# Mutating a minibinder against beta-lactamase

Our target is a bacterial beta-lactamase.

Target sequence: MLRSRLTPARPAPTPAALFLALSLTAAPGLSGQRNFDDVEIRTVPVSEGVYMLQGAGGNIGLSVGEQGPFIVDDQFAPLSDRIRAAIAEVSDQPVHFVLNTHWHGDHTGGNEPFGEAGALIVAHDNVYKRMNPAEFADLVGRSQQAPEAALPVITFSRSMTFHWNGDDIDIIHVPHAHTDGDALVHFRRADVLHMGDTFFNHRYPFIDLDSGGDVDGVIHAAERGLALAGPGTRIIPGHGDLATPDDLRAYRDMLLTVRDRIRMMVREGKSLDEVLAARPTADFDAEWSQGNEQWRDRFVGIVYRSVGGAN

Starting binder: MSWWGLSPDEQFAEYMRNIVADYIIFLARSGKLEAAKRFAEELKKAETLKELDELLEKVSEAFR

In silico complex, binder last:
Amino acid sequence: MLRSRLTPARPAPTPAALFLALSLTAAPGLSGQRNFDDVEIRTVPVSEGVYMLQGAGGNIGLSVGEQGPFIVDDQFAPLSDRIRAAIAEVSDQPVHFVLNTHWHGDHTGGNEPFGEAGALIVAHDNVYKRMNPAEFADLVGRSQQAPEAALPVITFSRSMTFHWNGDDIDIIHVPHAHTDGDALVHFRRADVLHMGDTFFNHRYPFIDLDSGGDVDGVIHAAERGLALAGPGTRIIPGHGDLATPDDLRAYRDMLLTVRDRIRMMVREGKSLDEVLAARPTADFDAEWSQGNEQWRDRFVGIVYRSVGGAN
Amino acid sequence: MSWWGLSPDEQFAEYMRNIVADYIIFLARSGKLEAAKRFAEELKKAETLKELDELLEKVSEAFR
């Protein structure tokens, strides 16, 4: 209950990250946690009643209407009050549901504060398994006061549909993509598709092989997204700016091409160093590397391993 | 400038820092708390995307 506060919205210090006594002369990440004090939440209109919220983590999808806010992902706990403030500009109701697209902390970090405020958390079975038990977050500066509130309370195995805010919101599991628990979220009437981290717009993706991800699965998720999209569909990627079906097609085509090049070199017995030296992404780097060679090379390494390359 | 004041290079490093943190938590949950504590101390010292990539590999090996 916050009724008595006259100076609202000063974010609580990030628990472990606010060891201010250390003078923080060390590089970013001294506590293992990003400082969020200067992060603003940007509300991007996508379609009538549907918005994308951008902050420090994965892009949030927001549906508003008579039945109240439904959100896709919730970034980080220290941002939750600012996320609520952004939602309050377009709805007078609390968040009723949070759908997690996958288990990573930059998409699920707000689960505890939203769950404590009454939101029902929804996710694929594999997301629940990876989040349960919900302990030890304090080791990396992500203290939880009520970790049970962070867990999905509704799970699904293949798909489900919400009939909410005048829309039919399909939630579709795509196996072995970015993780083993990824979901696509399709707002059918609004004609908006949230793809989570199966789609990084204008960035090479991270693919979490140790959480059951696979380059073939990310390609299949992109193909599934293209099959769901029409010419006017707006696509919310997990990271990067709001996208079109043409952006998604370029992403799918880049993945296919890079995967095929690397797979051929793996079948020829080439080492990762030999694959990197061949520069298999060179014709894509201007659009997809953001000028970062380390990120590009890490992506090449992930694809190499995914197609059967020796570590 | 980006939407939170970080360059693209800094955004990639912070993305990877979050992934390493996720793995450290999962490692502790799987009963390897002492290893997770050591990796958490390494995470505090990591500054670059290269260092974070190297740390992720170490944590992943312990996780497997």
């Amino acid at each position: 209950m916050l009724r008595s506060r006259l100076t609202p919205a000063r974010p609580a210090p990030t628990p472990a990250a606010l060891f201010l006594a250390l003078s923080l002369t060390a590089a970013p990440g001294l506590s293992g946690q990003r400082n969020f004090d200067d992060v603003e939440i940007r509300t991007v209109p996508v379609s009538e009643g549907v918005y994308m919220l951008q902050g420090a983590g994965g892009n949030i999808g927001l549906s508003v209407g008579e039945q109240g806010p439904f959100i896709v992902d919730d970034q980080f706990a220290p941002l939750s009050d600012r996320i609520r403030a952004a939602i309050a500009e377009v709805s007078d109701q609390p968040v009723h549901f949070v759908l997690n697209t996958h288990w990573h902390g930059d998409h699920t970090g707000g689960n505890e504060p939203f769950g404590e405020a009454g939101a029902l958390i929804v996710a694929h079975d594999n997301v629940y398994k990876r989040m349960n038990p919900a302990e030890f977050a304090d080791l990396v500066g992500r203290s939880q006061q009520a970790p049970e509130a962070a867990l999905p309370v509704i799970t699904f195995s293949r798909s489900m549909t919400f009939h909410w805010n005048g829309d039919d919101i399909d939630i579709i599991h795509v196996p072995h993509a970015h993780t083993d628990g990824d979901a696509l979220v399709h707002f059918r009437r609004a004609d908006v598709l949230h793809m989570g981290d199966t789609f990084f717009n204008h960035r090479y993706p991270f693919i979490d092989l140790d959480s059951g991800g696979d380059v073939d699965g990310v390609i299949h998720a992109a193909e599934r997204g293209l099959a769901l999209a029409g010419p006017g569909t707006r696509i919310i990627p997990g990271h990067g700016d709001l996208a079109t079906p043409d952006d998604l097609r370029a992403y799918r085509d880049m993945l296919l091409t890079v995967r095929d090049r690397i797979r051929m070199m793996v079948r020829e017995g080439k080492s990762l160093d030999e694959v990197l030296a061949a520069r298999p992404t060179a014709d894509f780097d201007a659009e997809w590397s953001q000028g970062n060679e380390q990120w590009r090379d890490r992506f090449v390494g992930i694809v190499y391993r995914s197609v059967g390359g020796a570590n | 400038m980006s939407w939170w004041g970080l360059s693209p290079d800094e955004q990639f490093a912070e993305y990877m820092r979050n992934i390493v943190a996720d793995y450290i938590i999962f490692l502790a949950r799987s009963g390897k708390l002492e290893a997770a504590k050591r990796f958490a101390e390494e995470l505090k010292k990591a500054e670059t995307l290269k260092e974070l990539d190297e740390l992720l590999e170490k944590v992943s090996e312990a996780f497997r």

Every structure and effect we discuss comes from a prediction model, and real binding may differ.

## Leu3, Gly15 and Lys24

Our first candidate gives the binder leucine in place of Trp3, glycine in place of Tyr15 and lysine in place of Ile24. From what the model says, this likely diminishes binding greatly, and no reliable pose emerges.

Look at Tyr15, on the binder's first helix. It hydrogen-bonds to target Asp197 amid Phe200, Phe206, His239 and Trp295. Glycine would empty that aromatic pocket and loosen the helix. But Trp3 and Ile24 also touch the target, so we cannot blame one mutation. We keep the start as our working design.

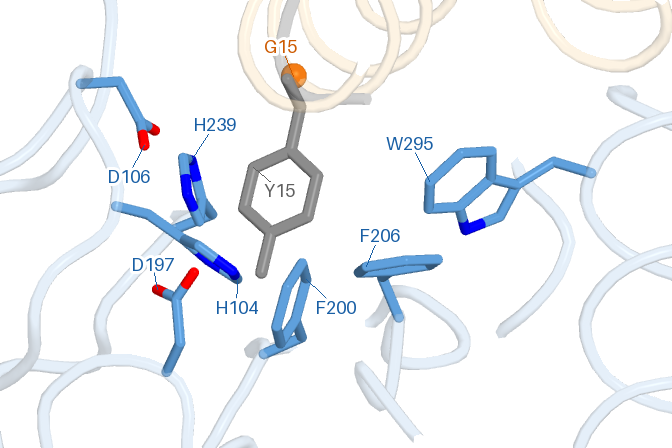
Glycine in place of Tyr15 near target Asp197, Phe206 and Trp295, with the old side chain gray, the new residue orange and target residues blue. The close-ups each come from a single predicted structure, whose polar contacts are dashed; the text counts only contacts that most of the models share.

## Tyr33, His44 and Tyr46

Now take tyrosine in place of Leu33, histidine in place of Lys44 and tyrosine in place of Ala46. Under these mutations, predicted affinity goes down.

Leu33, on the second helix, rests against target Phe136, whereas tyrosine meets target Ala17 and Leu20. His44 and Tyr46 only graze the surface. The binder shifts, parting its Ile19 from target His104 and its Asp22 from target Trp103, which may explain the decline.

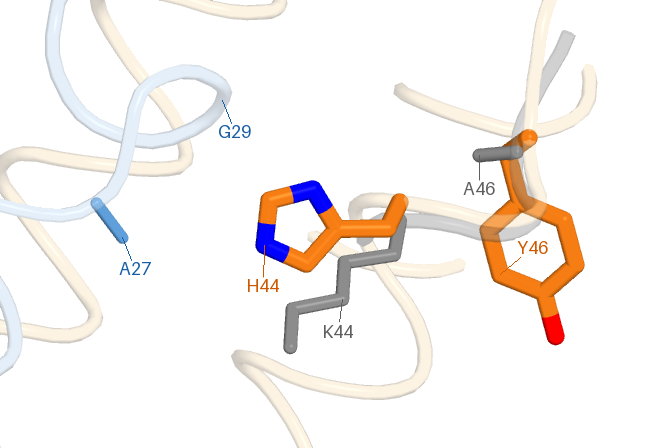
Histidine in place of Lys44 and tyrosine in place of Ala46 near target Ala27 and Gly29, with the old binder overlaid on the new pose.

## Glu26, Ile28 and Lys57

Next come glutamate in place of Phe26, isoleucine in place of Ala28 and lysine in place of Glu57. This variant's modelled binding roughly parallels the working design's.

Position 26 trades target Arg130 for Trp103, and Ile28 touches target Phe136 just as alanine does. Lys57, on the third helix, gives up a salt bridge to target Arg305. Either these changes matter little or they cancel, and we leave them behind.

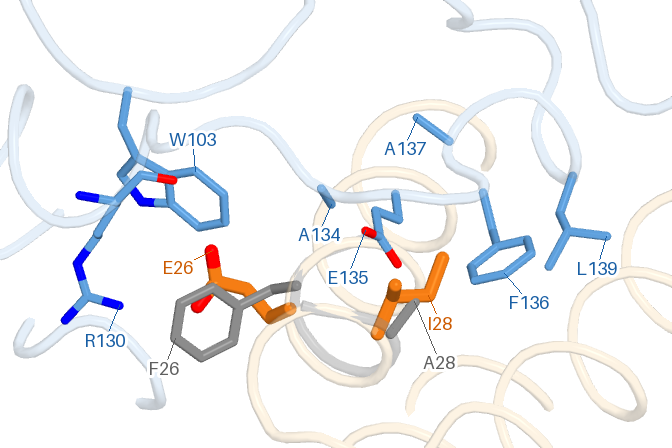
Isoleucine in place of Ala28 and glutamate in place of Phe26, with target Trp103, Arg130 and Phe136.

## Asn17 and Lys63

Asparagine in place of Arg17, with lysine in place of Phe63, is predicted to weaken binding sharply.

The model cannot place this binder with confidence. Yet Arg17 touches only target Gly32, and Phe63 has no lasting target contact, so the interface offers little explanation. Perhaps the fold suffers, since asparagine suits helices poorly.

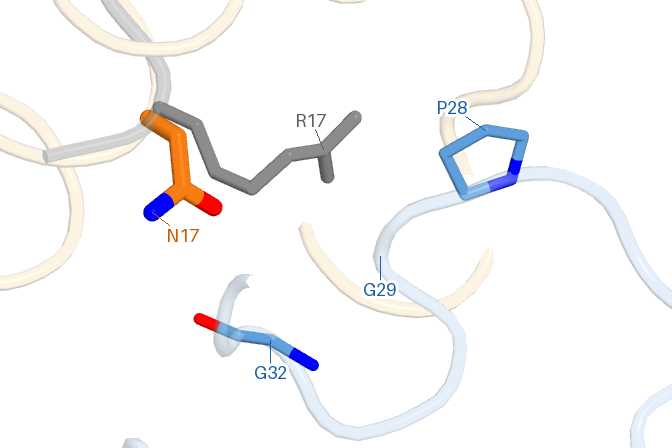
Asparagine in place of Arg17, overlaid on the earlier pose beside target Pro28, Gly29 and Gly32.

## Arg49 and Glu53

With arginine in place of Leu49 and glutamate in place of Asp53, we expect a far inferior binder.

Again there is no trustworthy pose. Both positions lie on the third helix, where Leu49 covers target Gln294 and Trp295, and Asp53 hydrogen-bonds to that glutamine. A charge may be unwelcome on this hydrophobic patch, though the longer acid could also contribute.

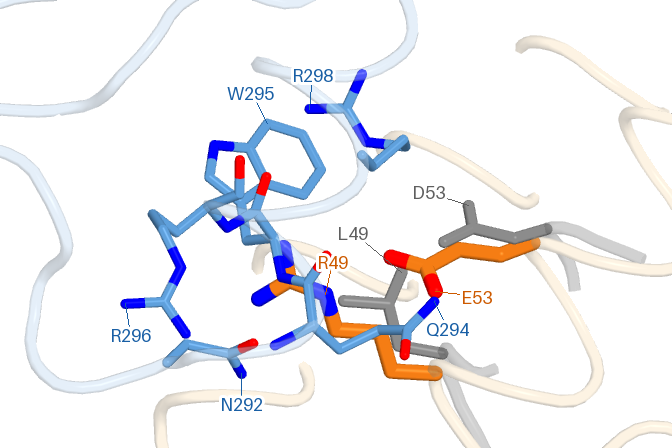
Arginine in place of Leu49 and glutamate in place of Asp53, overlaid on the earlier pose near target Gln294, Trp295 and Arg298.

## Arg15, Lys17 and His29

Consider arginine in place of Tyr15, lysine in place of Arg17 and histidine in place of Arg29. The model says these likely diminish binding severely, and it finds no convincing pose.

You might hope Arg15 would pair with target Asp197, but it probably fits the aromatic pocket poorly. Meanwhile, binder Arg29 hydrogen-bonds to the target backbone at Arg130, Pro133 and Glu135, a reach histidine would struggle to match.

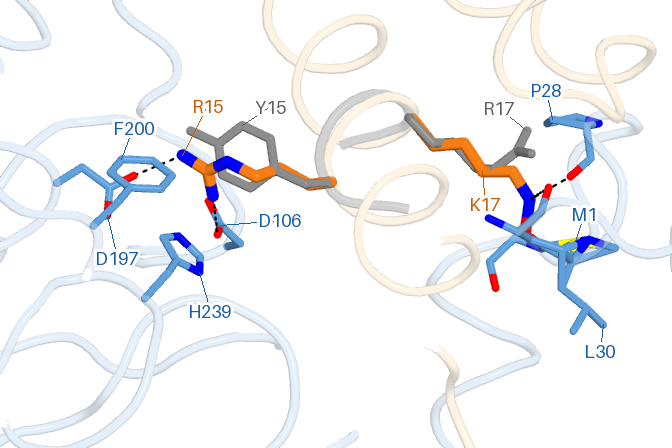
Arginine in place of Tyr15 and lysine in place of Arg17, with target Leu30, Asp197, Phe200 and His239.

## Phe16 and His23

Under phenylalanine in place of Met16 and histidine in place of Tyr23, computed affinity goes up.

Both first-helix positions keep their partners. Phe16 lies against target Phe206, Trp295 and Arg298, where a rigid ring may fit better than flexible methionine. His23 still touches target Trp103 and Asp210 and hydrogen-bonds to Asp208. Elsewhere, binder Leu33 and Ala40 gain contact with target Leu139. We cannot divide the credit, and both mutations enter the working design.

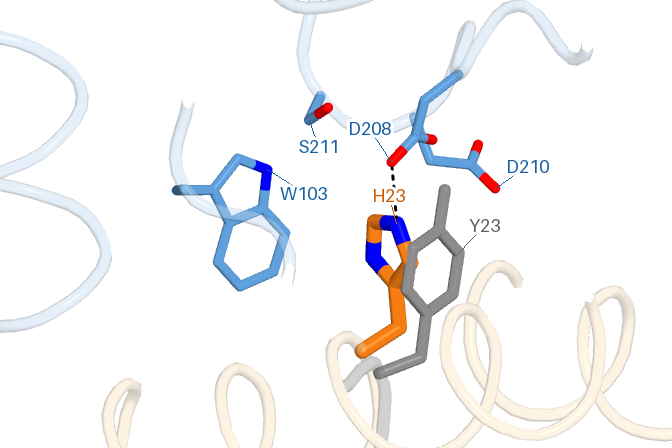
Histidine in place of Tyr23, with target Trp103, Asp208 and Asp210.

## Tyr3 and Glu44

Here we have tyrosine in place of Trp3 and glutamate in place of Lys44. The variant's predicted binding is about level with the working design's.

In the opening loop, position 3 moves from target Gln54 and Gly55 to Ala56 and Gly57, while position 44 remains marginal. As the pose shifts, binder Glu14 gains a salt bridge to target Arg34, perhaps offsetting the hydrogen bonds that binder Asn18 loses with target Arg142. Neither mutation is kept.

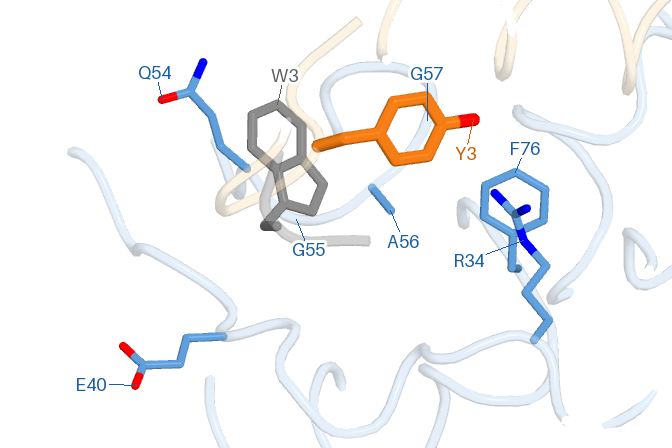
Tyrosine in place of Trp3, with target Gln54, Gly55, Ala56 and Gly57.

## Tyr3 and Gln24

Tyrosine in place of Trp3, now with glutamine in place of Ile24, is expected to weaken binding.

Tyr3 stays by target Gln54 and Gly55 and adds Arg42. Polar Gln24, however, abandons isoleucine's hydrophobic contact with target Val140. The binder moves, and its Asn18 again loses target Arg142. Since the previous candidate tolerates Tyr3, glutamine is the likelier cause.

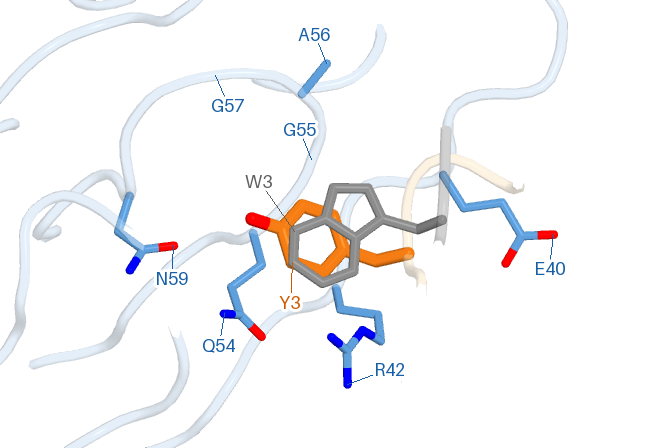
Tyrosine in place of Trp3, with target Arg42, Gln54 and Gly55.

## Leu15, Glu22 and Glu44

With leucine in place of Tyr15, glutamate in place of Asp22 and glutamate in place of Lys44, the model predicts a much inferior binder.

No dependable pose appears. Leucine is hydrophobic but cannot hydrogen-bond to target Asp197. Binder Asp22 holds both the target's Gly105 backbone and its Arg142, an arrangement that one extra carbon could upset.

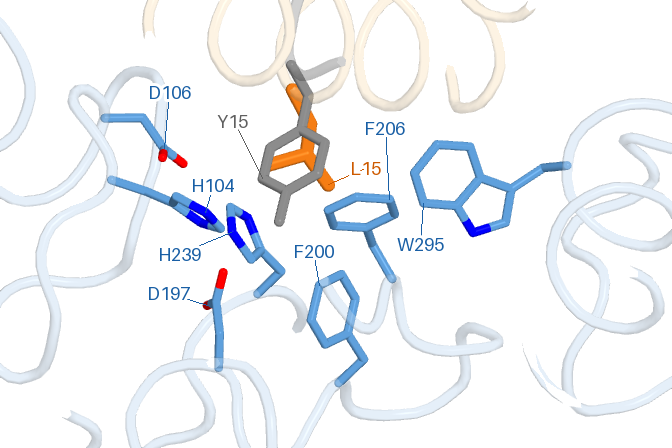
Leucine in place of Tyr15, with target Asp197, Phe200, Phe206 and Trp295.

## Phe8, Ile12 and Val28

Let's try phenylalanine in place of Pro8, isoleucine in place of Phe12 and valine in place of Ala28. According to the model, binding likely diminishes.

Phe12 spans target Arg203, Gln290, Asn292 and Trp295, but isoleucine reaches only the tryptophan. Phe8 picks up the others from one helical turn away, apparently without making up the difference. Val28 keeps target Phe136, although binder Leu33 loses it, which may also matter.

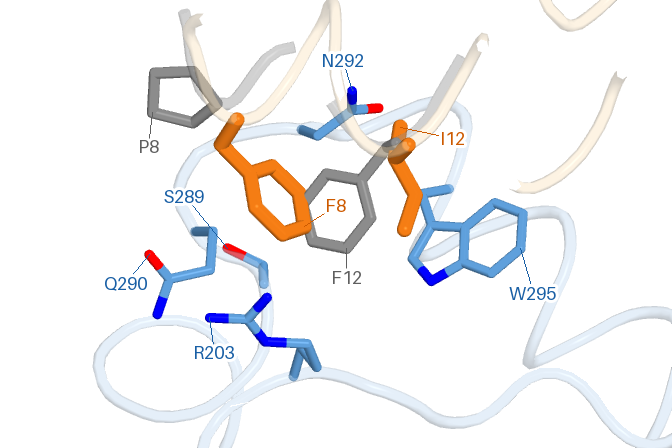
Isoleucine in place of Phe12 and phenylalanine in place of Pro8, with target Arg203, Gln290, Asn292 and Trp295.

## Asn17 and Arg57

Under asparagine in place of Arg17 and arginine in place of Glu57, predicted affinity drops steeply.

Neither original residue does much at the working design's interface. Asn17 now meets target Leu30, and Arg57 brushes target Asn311. The pose shifts, separating binder Asn18 from target Arg142 and binder Ala21 from target Val140. Both candidates carrying Asn17 fare badly, which casts suspicion on it without isolating it.

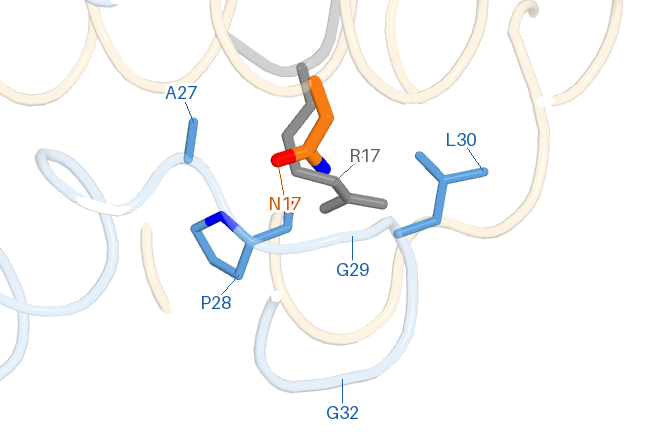
Asparagine in place of Arg17, with target Gly29, Leu30 and Gly32.

## Tyr3, Pro4 and Ile30

Now we combine tyrosine in place of Trp3, proline in place of Trp4 and isoleucine in place of Ser30. This variant's computed binding outperforms the working design's.

Tyr3 settles against target Gly57 and Phe76. Pro4 gives up tryptophan's hydrogen bond to target Gly55 and sits on Val39 and Ala56. Binder Met1 now reaches target Phe200, His239 and Trp295, while position 30 stays clear of the target. Tyr3 brings no gain in its earlier pairings, so proline may be shaping the loop to fit. We carry all three forward.

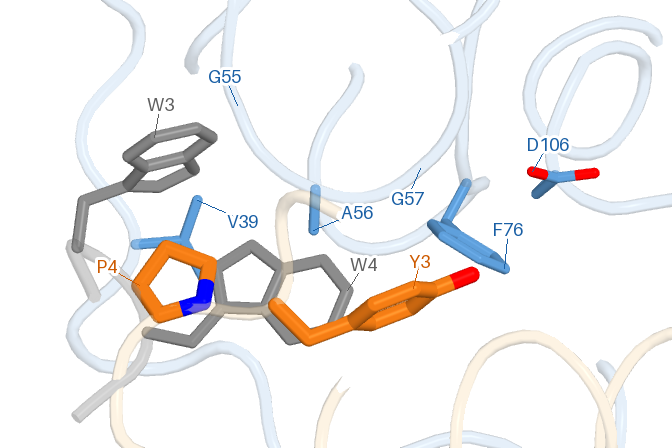
Tyrosine in place of Trp3 and proline in place of Trp4 near target Val39, Ala56 and Phe76, with the old binder overlaid on the new pose.

## Ile15 and Asp18

Isoleucine in place of Tyr15, with aspartate in place of Asn18, is predicted to weaken binding greatly.

Asp18 forms salt bridges to target Arg34 and Arg142, which sounds attractive. But Ile15 loses the bond to target Asp197 and only skims His239 and Trp295, while binder Met1 slips off target Phe200 and Trp295. The underfilled pocket probably outweighs the new charge pairs.

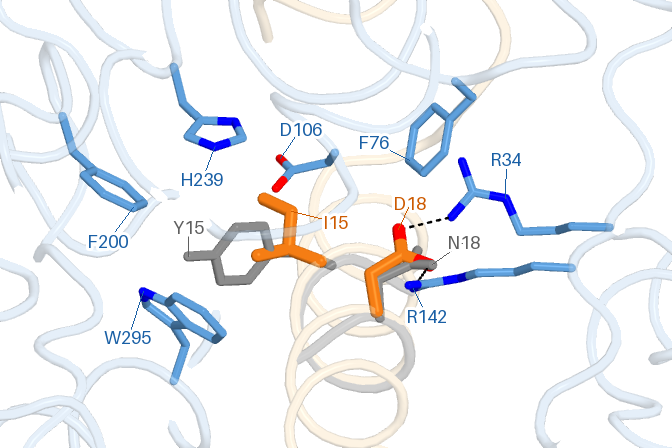
Isoleucine in place of Tyr15 and aspartate in place of Asn18, with target Arg34, Arg142, His239 and Trp295.

## What this target wants

Our best design carries Tyr3, Pro4, Phe16, His23 and Ile30. It has a confidently modelled interface and is predicted to bind far better than the start.

Final binder: MSYPGLSPDEQFAEYFRNIVADHIIFLARIGKLEAAKRFAEELKKAETLKELDELLEKVSEAFR

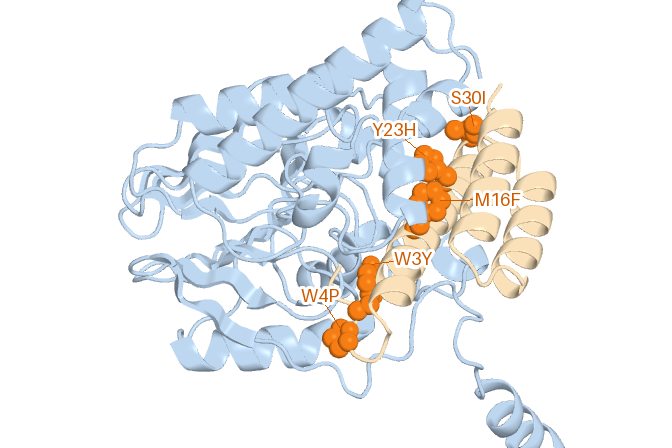
The final complex, with the target pale blue, the binder pale orange and side chains that differ from the start as orange spheres.

The predictions favor an interface carried by the binder's first helix. They favor Tyr15 for the pocket beside target Asp197: every candidate replacing it fares far worse, though always with other mutations. Aromatic rings at 12 and 16, with leucine at 49, suit the surface around target Trp295.

Along that helix, the favored polar residues are Asn18 and Asp22 for target Arg142, His23 for target Asp208, and Arg29 for the backbone around target Pro133. Hydrophobic binder residues at 24, 25 and 33 cover the patch formed by target Phe136 and Val140, and the loop with Tyr3 and Pro4 lets Met1 join the aromatic pocket.

The predictions argue against shrinking the rings at 12 and 15, putting polar or charged groups at 24 and 49, and using asparagine at 17. And they suggest that new salt bridges are a poor trade for a well-filled pocket.